# Side chains at the helical face of a YdhG-like protein

A phenylalanine stands out from a helix of a YdhG-like domain-containing protein from Campylobacterota, on a face where hydrophobic side chains are interspersed with glutamates. That face is the target of the 64-residue minibinder examined here. All structures and effects described come from computation, not from experiment.

Target sequence: MQYDLDMKGEFSDIFKKIRDILLSYPEIKELKNAKQTSYSDKYGVIIMMRPKGKHYVLAFGKGYKLADKYPVLGGSGKIVRHLYFKSADEVDEQLIRELIEESFVLGMEAYELKKLRCSLKVNYLKS

Starting binder: DDSEEVARELRRRLDRLPNPNPLVGRARRRFFRFYLRRRRRGRASRALASAVFRAARRFAEEAR

The predicted pose of the binder on its target:
């Protein structure tokens, strides 16, 4: 599991620091696989952590919805955005907490929008 | 404390948003209760209040 490598690897101080922030939220569940360590709330994955080259990477599952407010987020994909770290001193706890909490709200918003859209579709068919 | 003022302002801003159908009212109450739960645990911030308001505004606009 990538978790076991990261706990003892060259980025272990970064991984542990961010992990402690994430696990301070009772809503978050930690999920492990061979590629990365993932963090989810009840609405889905919000953060994934893994090494990449000379950096430790924090990936945001709803990153495209965060990018306008948080231009520090990198990446050019349709959905995911990233933060890159070389040392634990670069870990900005306040920024990471804001991104986590924004991700919670985005998940809740998406859930409520899905319910709204289903309701509007039913009303349209009845009229 | 500052968190009470933030909560009052958030409530006031939410109350000014359009409410074109009952689902908007229900969702707005859920967004606000989400903020209040974090406030009770001492984890609410101005950033969270802003995120909640923006989510509620987008929801109300979608529901028009």

The binder's second helix sets F31 and F34 against a hydrophobic patch formed by the target's F104, V105 and M108. Its third helix follows the target from E98 to R117. Every swap is made in the binder, and each mutant is compared with the parent sequence, meaning the best design up to that point.

## The third helix along the target's glutamates

The first mutant combines A51L and A63T. In the starting design, A51 rests against the target's E102 and V105, and A63 against its L116. If both swaps are made, the binder is predicted to bind worse, so they are discarded. The mutant has no reliably modelled binding position. One or both alanines may occupy a space too tight for a larger residue, but the pair does not reveal which.

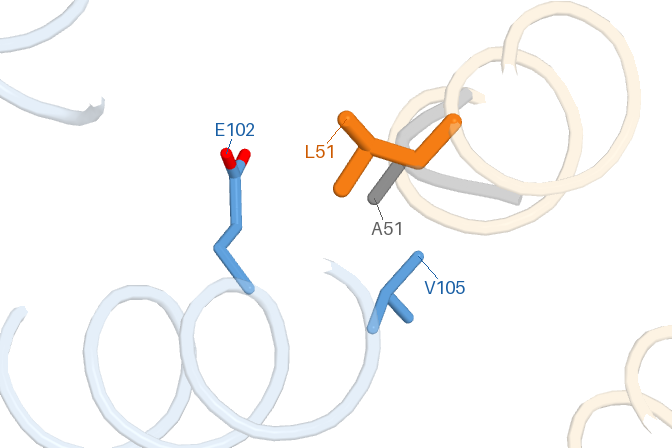
A51L beside the target's E102 and V105, with the old side chain in gray, the new one in orange and target residues in blue. Throughout, dashed lines are the polar contacts of just the one model drawn; the text follows the consensus of the predictions, so the two can differ.

R54H replaces an arginine that forms a salt bridge with the target's E102 while lying near the positive K69. The swap makes predicted binding essentially no different, and the parent sequence stands. Histidine finds no lasting partner, so giving up an attraction and a repulsion together may roughly cancel.

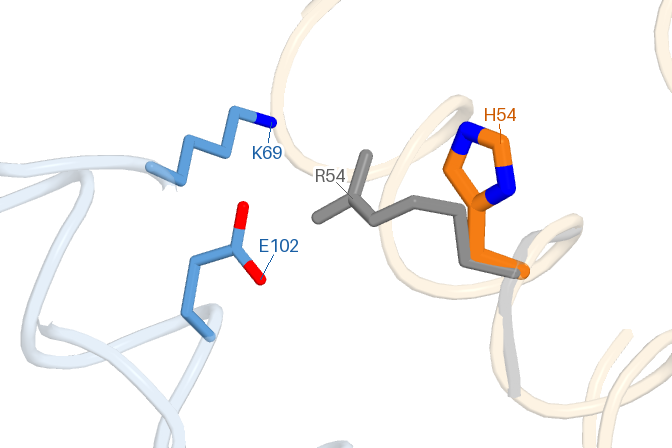
R54H with the target's K69 and E102.

## Around the target's S24 to E27 segment

R43K alters a binder loop residue that hydrogen-bonds to the backbone of the target's S24. The computed outcome for engagement of the target is no real change, and the swap is not retained. Lysine makes the same hydrogen bond, which suggests that either long, basic side chain can serve.

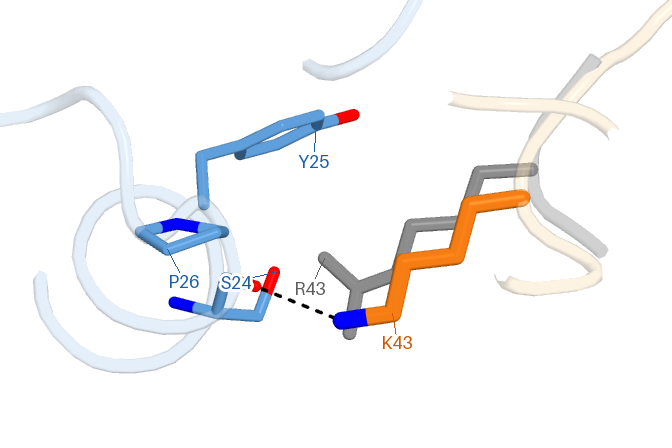
R43K with the target's S24, Y25 and P26.

R38M removes a second-helix arginine that pairs with the target's E27 and leans on F104. Binding-wise, this mutant is predicted to be improved, and it becomes the parent sequence. Methionine lies against the target's Y25 and E101, while the binder's R41 and R43 gain contact with the target's P26 and Y25, respectively. A flexible, nonpolar chain probably fits beside the tyrosine ring at less cost than a charge that must shed water. The binder's R41 also still provides a salt bridge to E27.

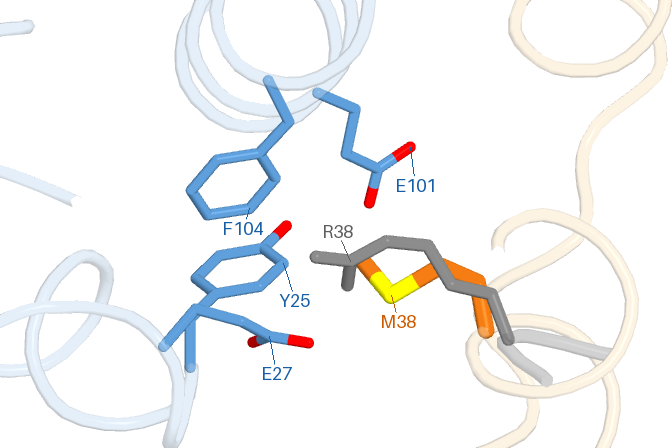
R38M among the target's Y25, E27, E101 and F104.

## The surroundings of the target's L116

A63Y puts an aromatic ring in place of the alanine that touches the target's L116. The prediction is a worse binder, and alanine stays. Tyrosine reaches the target's L113, L116 and L120 and hydrogen-bonds to R117, while the binder's E62 loses touch with L116. The added contacts do not explain the loss, though the ring's bulk may disturb how the helix sits.

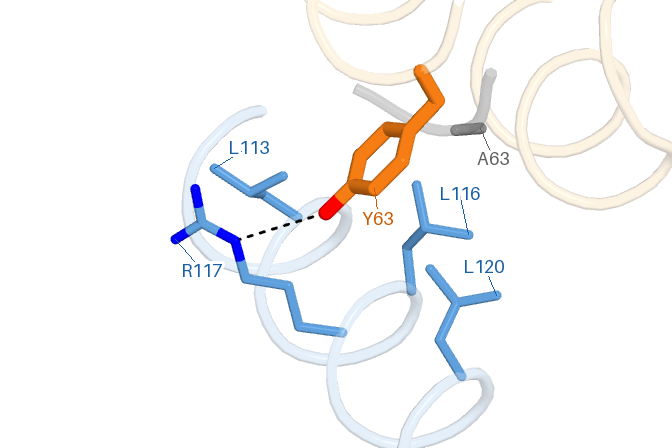
A63Y with the target's L113, L116, R117 and L120.

R26E reverses the charge of a binder arginine that, in this parent sequence, lies near the target's positive K115. If the swap is made, the binder is expected to bind about equally well, so R26 remains. The glutamate forms no persistent contact with the target. The apparent repulsion was probably mild, as is common between mobile charges exposed to water.

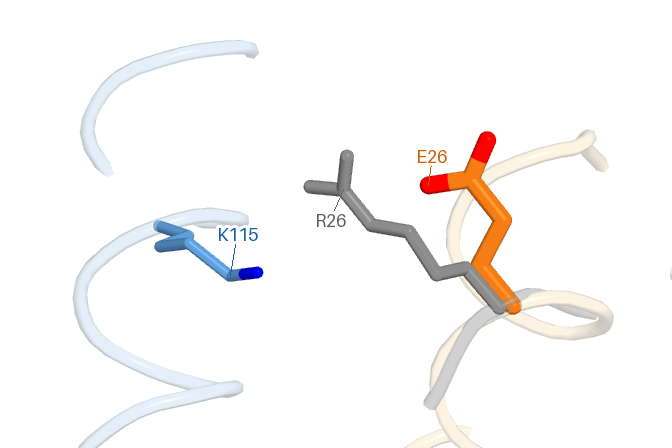
R26E near the target's K115.

## Positions bordering the main contacts

R39L changes a second-helix arginine that has no consistent contact with the target. The swap makes predicted binding stronger and is carried forward. Leucine has no consistent contact either, so the interface offers no direct explanation. It may stabilize the helix or ease the crowding of positive charge in a run of arginines.

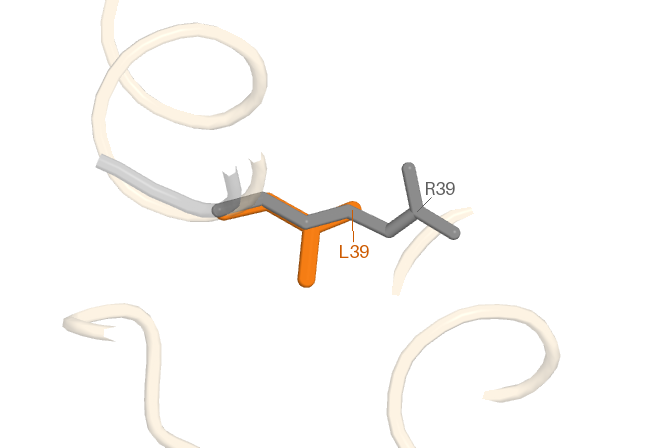
R39L, with no target residue close enough to be drawn.

The next mutant joins V52I and E62A. V52 only grazes the target's V105, whereas E62 lies against its L113 and L116 and forms a salt bridge with R117. The computed outcome for engagement is an improvement, and both swaps enter the parent sequence. Isoleucine now rests properly on V105, as the binder's A51 loses that contact, and A62 only brushes the two leucines. The gain could come from better filling beside V105, from removing a charge next to the leucines, or from both. In this combination, at least, the R117 salt bridge is dispensable.

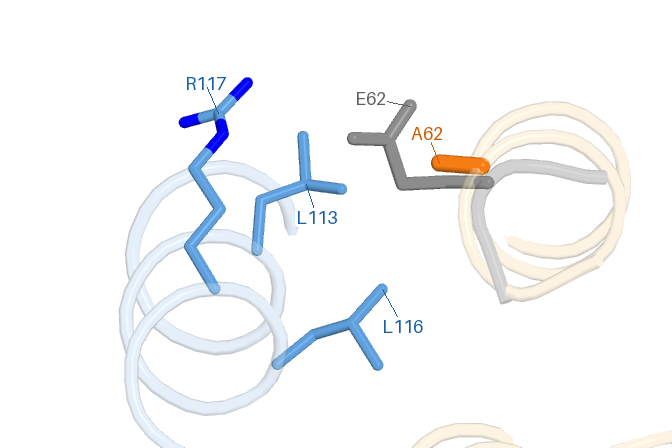
E62A with the target's L113, L116 and R117.

## The target's E109 to L116 stretch

L23E introduces an acid where a binder leucine meets the target's L116. Binding-wise, the mutant is unchanged in the prediction, and leucine is kept. Glutamate still lies against L116, perhaps using the nonpolar part of its chain while its charge stays in water.

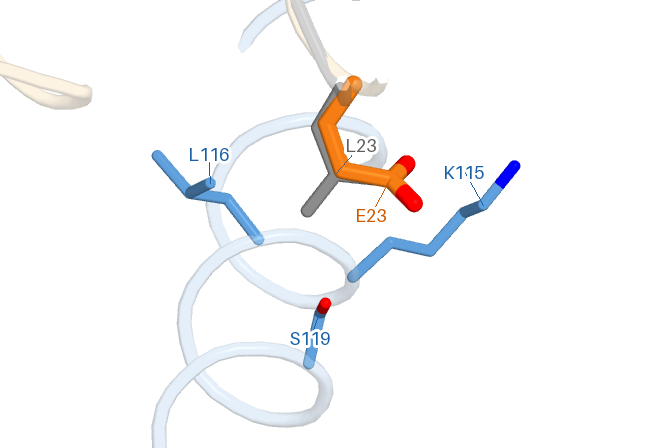
L23E with the target's K115, L116 and S119.

A63M offers a long, flexible side chain in place of the alanine against the target's L116. The prediction is a far worse binder, and the swap is rejected. Methionine touches the same leucine and gains no other partner, so the contacts do not account for so large a drop. Every mutant that enlarges position 63 has lost ground, which suggests that the helix needs to approach closely here. Size is unlikely to be the whole explanation, since the larger tyrosine cost less in an earlier parent sequence.

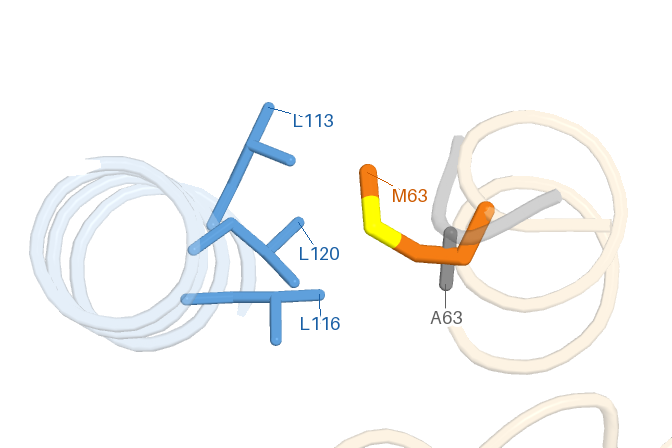
A63M with the target's L113, L116 and L120.

F59I exchanges the binder ring that covers the target's E112, L113 and L116 for a smaller, branched side chain. If this swap is made, the binder is predicted to bind better, and the mutant becomes the parent sequence. Isoleucine sits against the target's E109, E112 and L113, and the binder's N21 now reaches L116. The salt bridge from the binder's R54 to E102 disappears. A compact hydrophobic residue plausibly lets the two proteins settle together more comfortably than the ring allows.

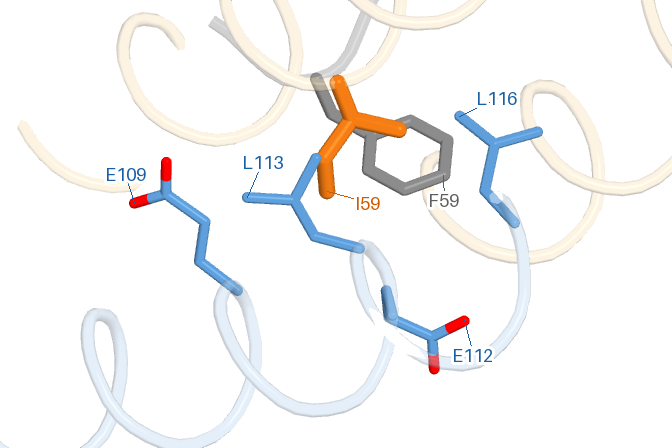
F59I among the target's E109, E112, L113 and L116.

## The binder's outer surface and the interface rim

V6I and A60S, made together, alter first- and third-helix residues that have no regular contact with the target. The pair makes computed binding no different and is set aside. Neither new side chain engages the target. The binder's M38 gains contact with the target's F104, without evident benefit.

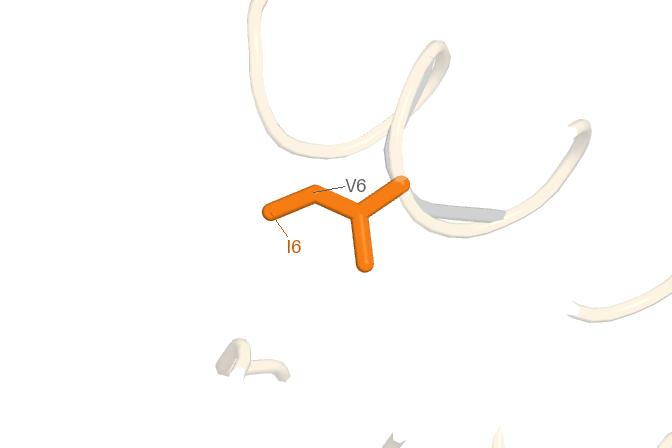
V6I, with no target residue near enough to be shown.

R26E is next combined with L36E. In the current parent sequence, R26 forms a salt bridge with the target's E112, while L36 has no stable partner on the target. The predicted outcome for engagement is no appreciable change, and neither swap is adopted. E26 only skims the target's K115, and E36 stays out of contact. Together with the earlier R26E mutant, this suggests that the charge at position 26 matters little, even when it has a partner.

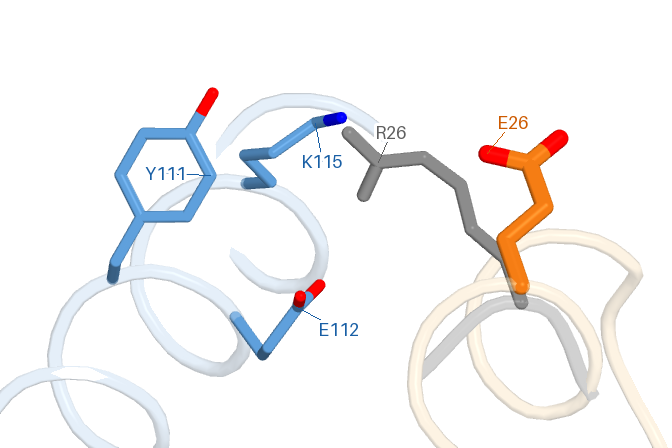
R26E with the target's Y111, E112 and K115.

D2E lengthens an acidic residue near the binder's amino terminus that does not engage the target. Binding-wise, the mutant is modelled as unchanged, so D2 stays. Glutamate preserves the charge and likewise makes no lasting contact.

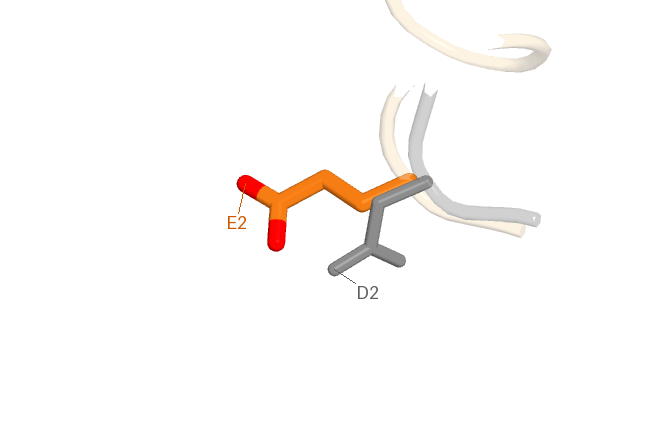
D2E, with no target residue within drawing distance.

A47L enlarges a third-helix alanine that rests on the target's E98. The prediction is no change in binding, and the parent sequence is retained. Leucine touches the same glutamate and nothing new. There seems to be room here, but a charged neighbor offers extra hydrophobic bulk little reward.

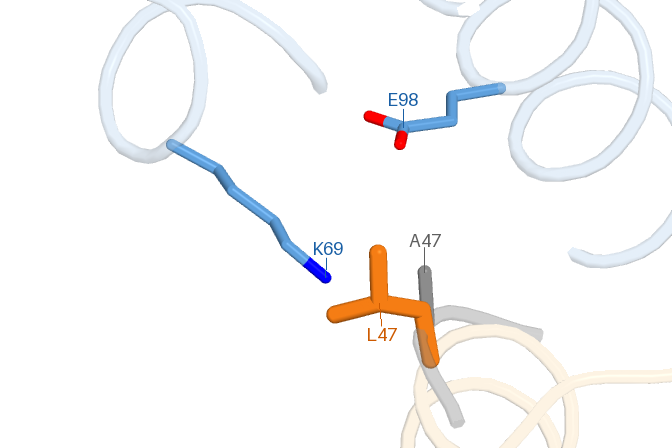
A47L with the target's K69 and E98.

A60S is then made alone, again replacing an alanine without a regular target contact. With this swap, the binder is expected to bind equally well, and alanine is kept. Serine also stays clear of the target, consistent with the neutral result alongside V6I.

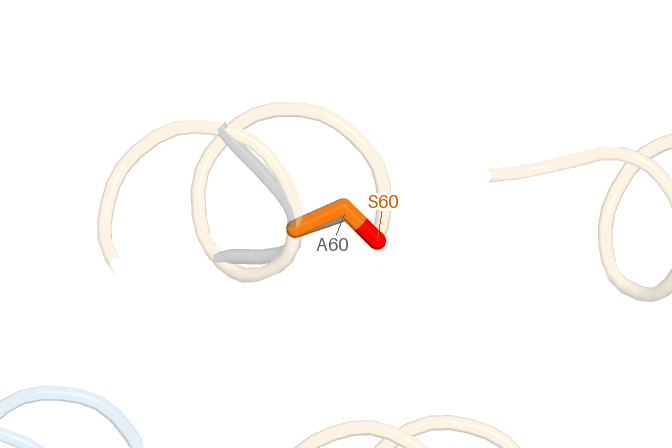
A60S, with no target residue close enough to appear.

L23E is repeated in the parent sequence that carries I59, where L23 still touches the target's L116. Once again it makes predicted binding no different and is not carried forward. Glutamate keeps the L116 contact but lies near the target's negative E112, and the binder's R26 loses its salt bridge to that residue. Tolerance in both backgrounds suggests that position 23 need not be hydrophobic.

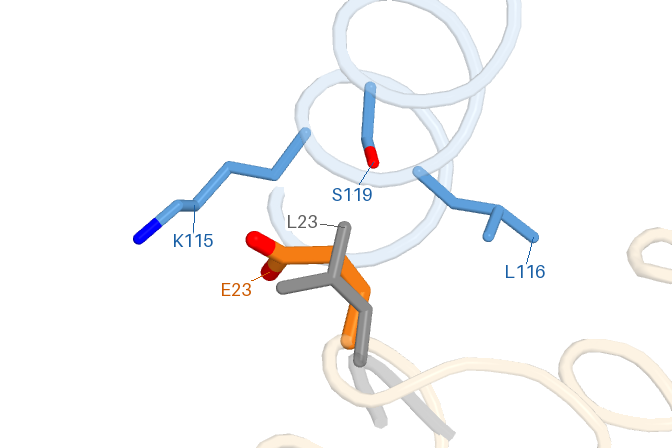
L23E in the I59 background, with the target's K115, L116 and S119.

L36E and R64Q together change a second-helix leucine and the binder's terminal arginine, neither of which holds a contact with the target. The computed outcome for engagement is no change, and the parent sequence stands. Both replacements also remain out of contact, so making the binder less positive at these positions appears to achieve little.

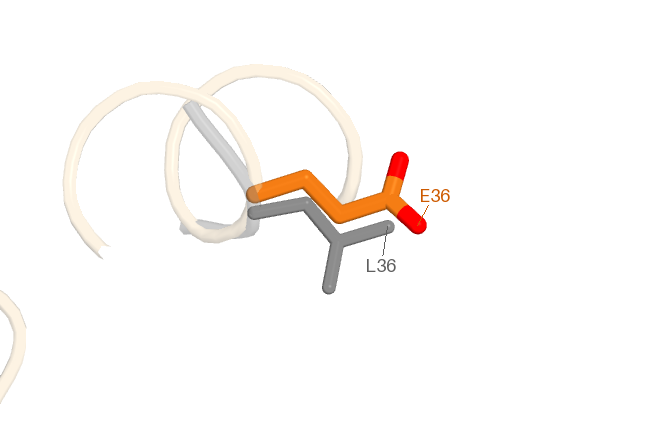
L36E, with no target residue near enough to be drawn.

## What the target wants from a binder

The best design carries R38M, R39L, V52I, F59I and E62A. It is predicted to bind far better than the starting design, with a confidently modelled interface.

Final binder: DDSEEVARELRRRLDRLPNPNPLVGRARRRFFRFYLRMLRRGRASRALASAIFRAARRIAEAAR

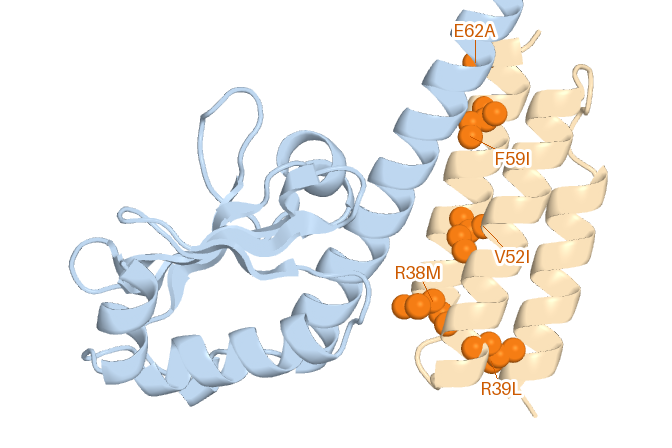
The whole final complex, with the target in pale blue, the binder in pale orange and the side chains that differ from the start as orange spheres.

The predictions favor a closely fitted hydrophobic center. The binder's F31 and F34 cover the target's F104, V105 and M108, although neither was varied. Around them, the favored residues are a flexible, nonpolar methionine at 38 against the target's Y25 and a compact isoleucine at 59 against its L113. Isoleucine at 52, on the target's V105, is favored together with alanine at 62. Leucine at 39 also helps, apparently indirectly.

The binder's R30, R41 and R58 pair with the target's E112, E27 and E109, respectively, but their importance is untested. The salt bridges that were removed, from binder positions 26, 38, 54 and 62, all went without a net predicted penalty. Binder positions 23, 43 and 47 accept the substitutions tried but gain nothing from them.

The predictions argue most clearly against bulk at binder position 63, where alanine against the target's L116 outperforms both tyrosine and methionine. Enlarging position 51 also calls for caution, though it was tried only alongside A63T. On this surface, the computed results favor side chains that fit the available space over those that simply add contacts.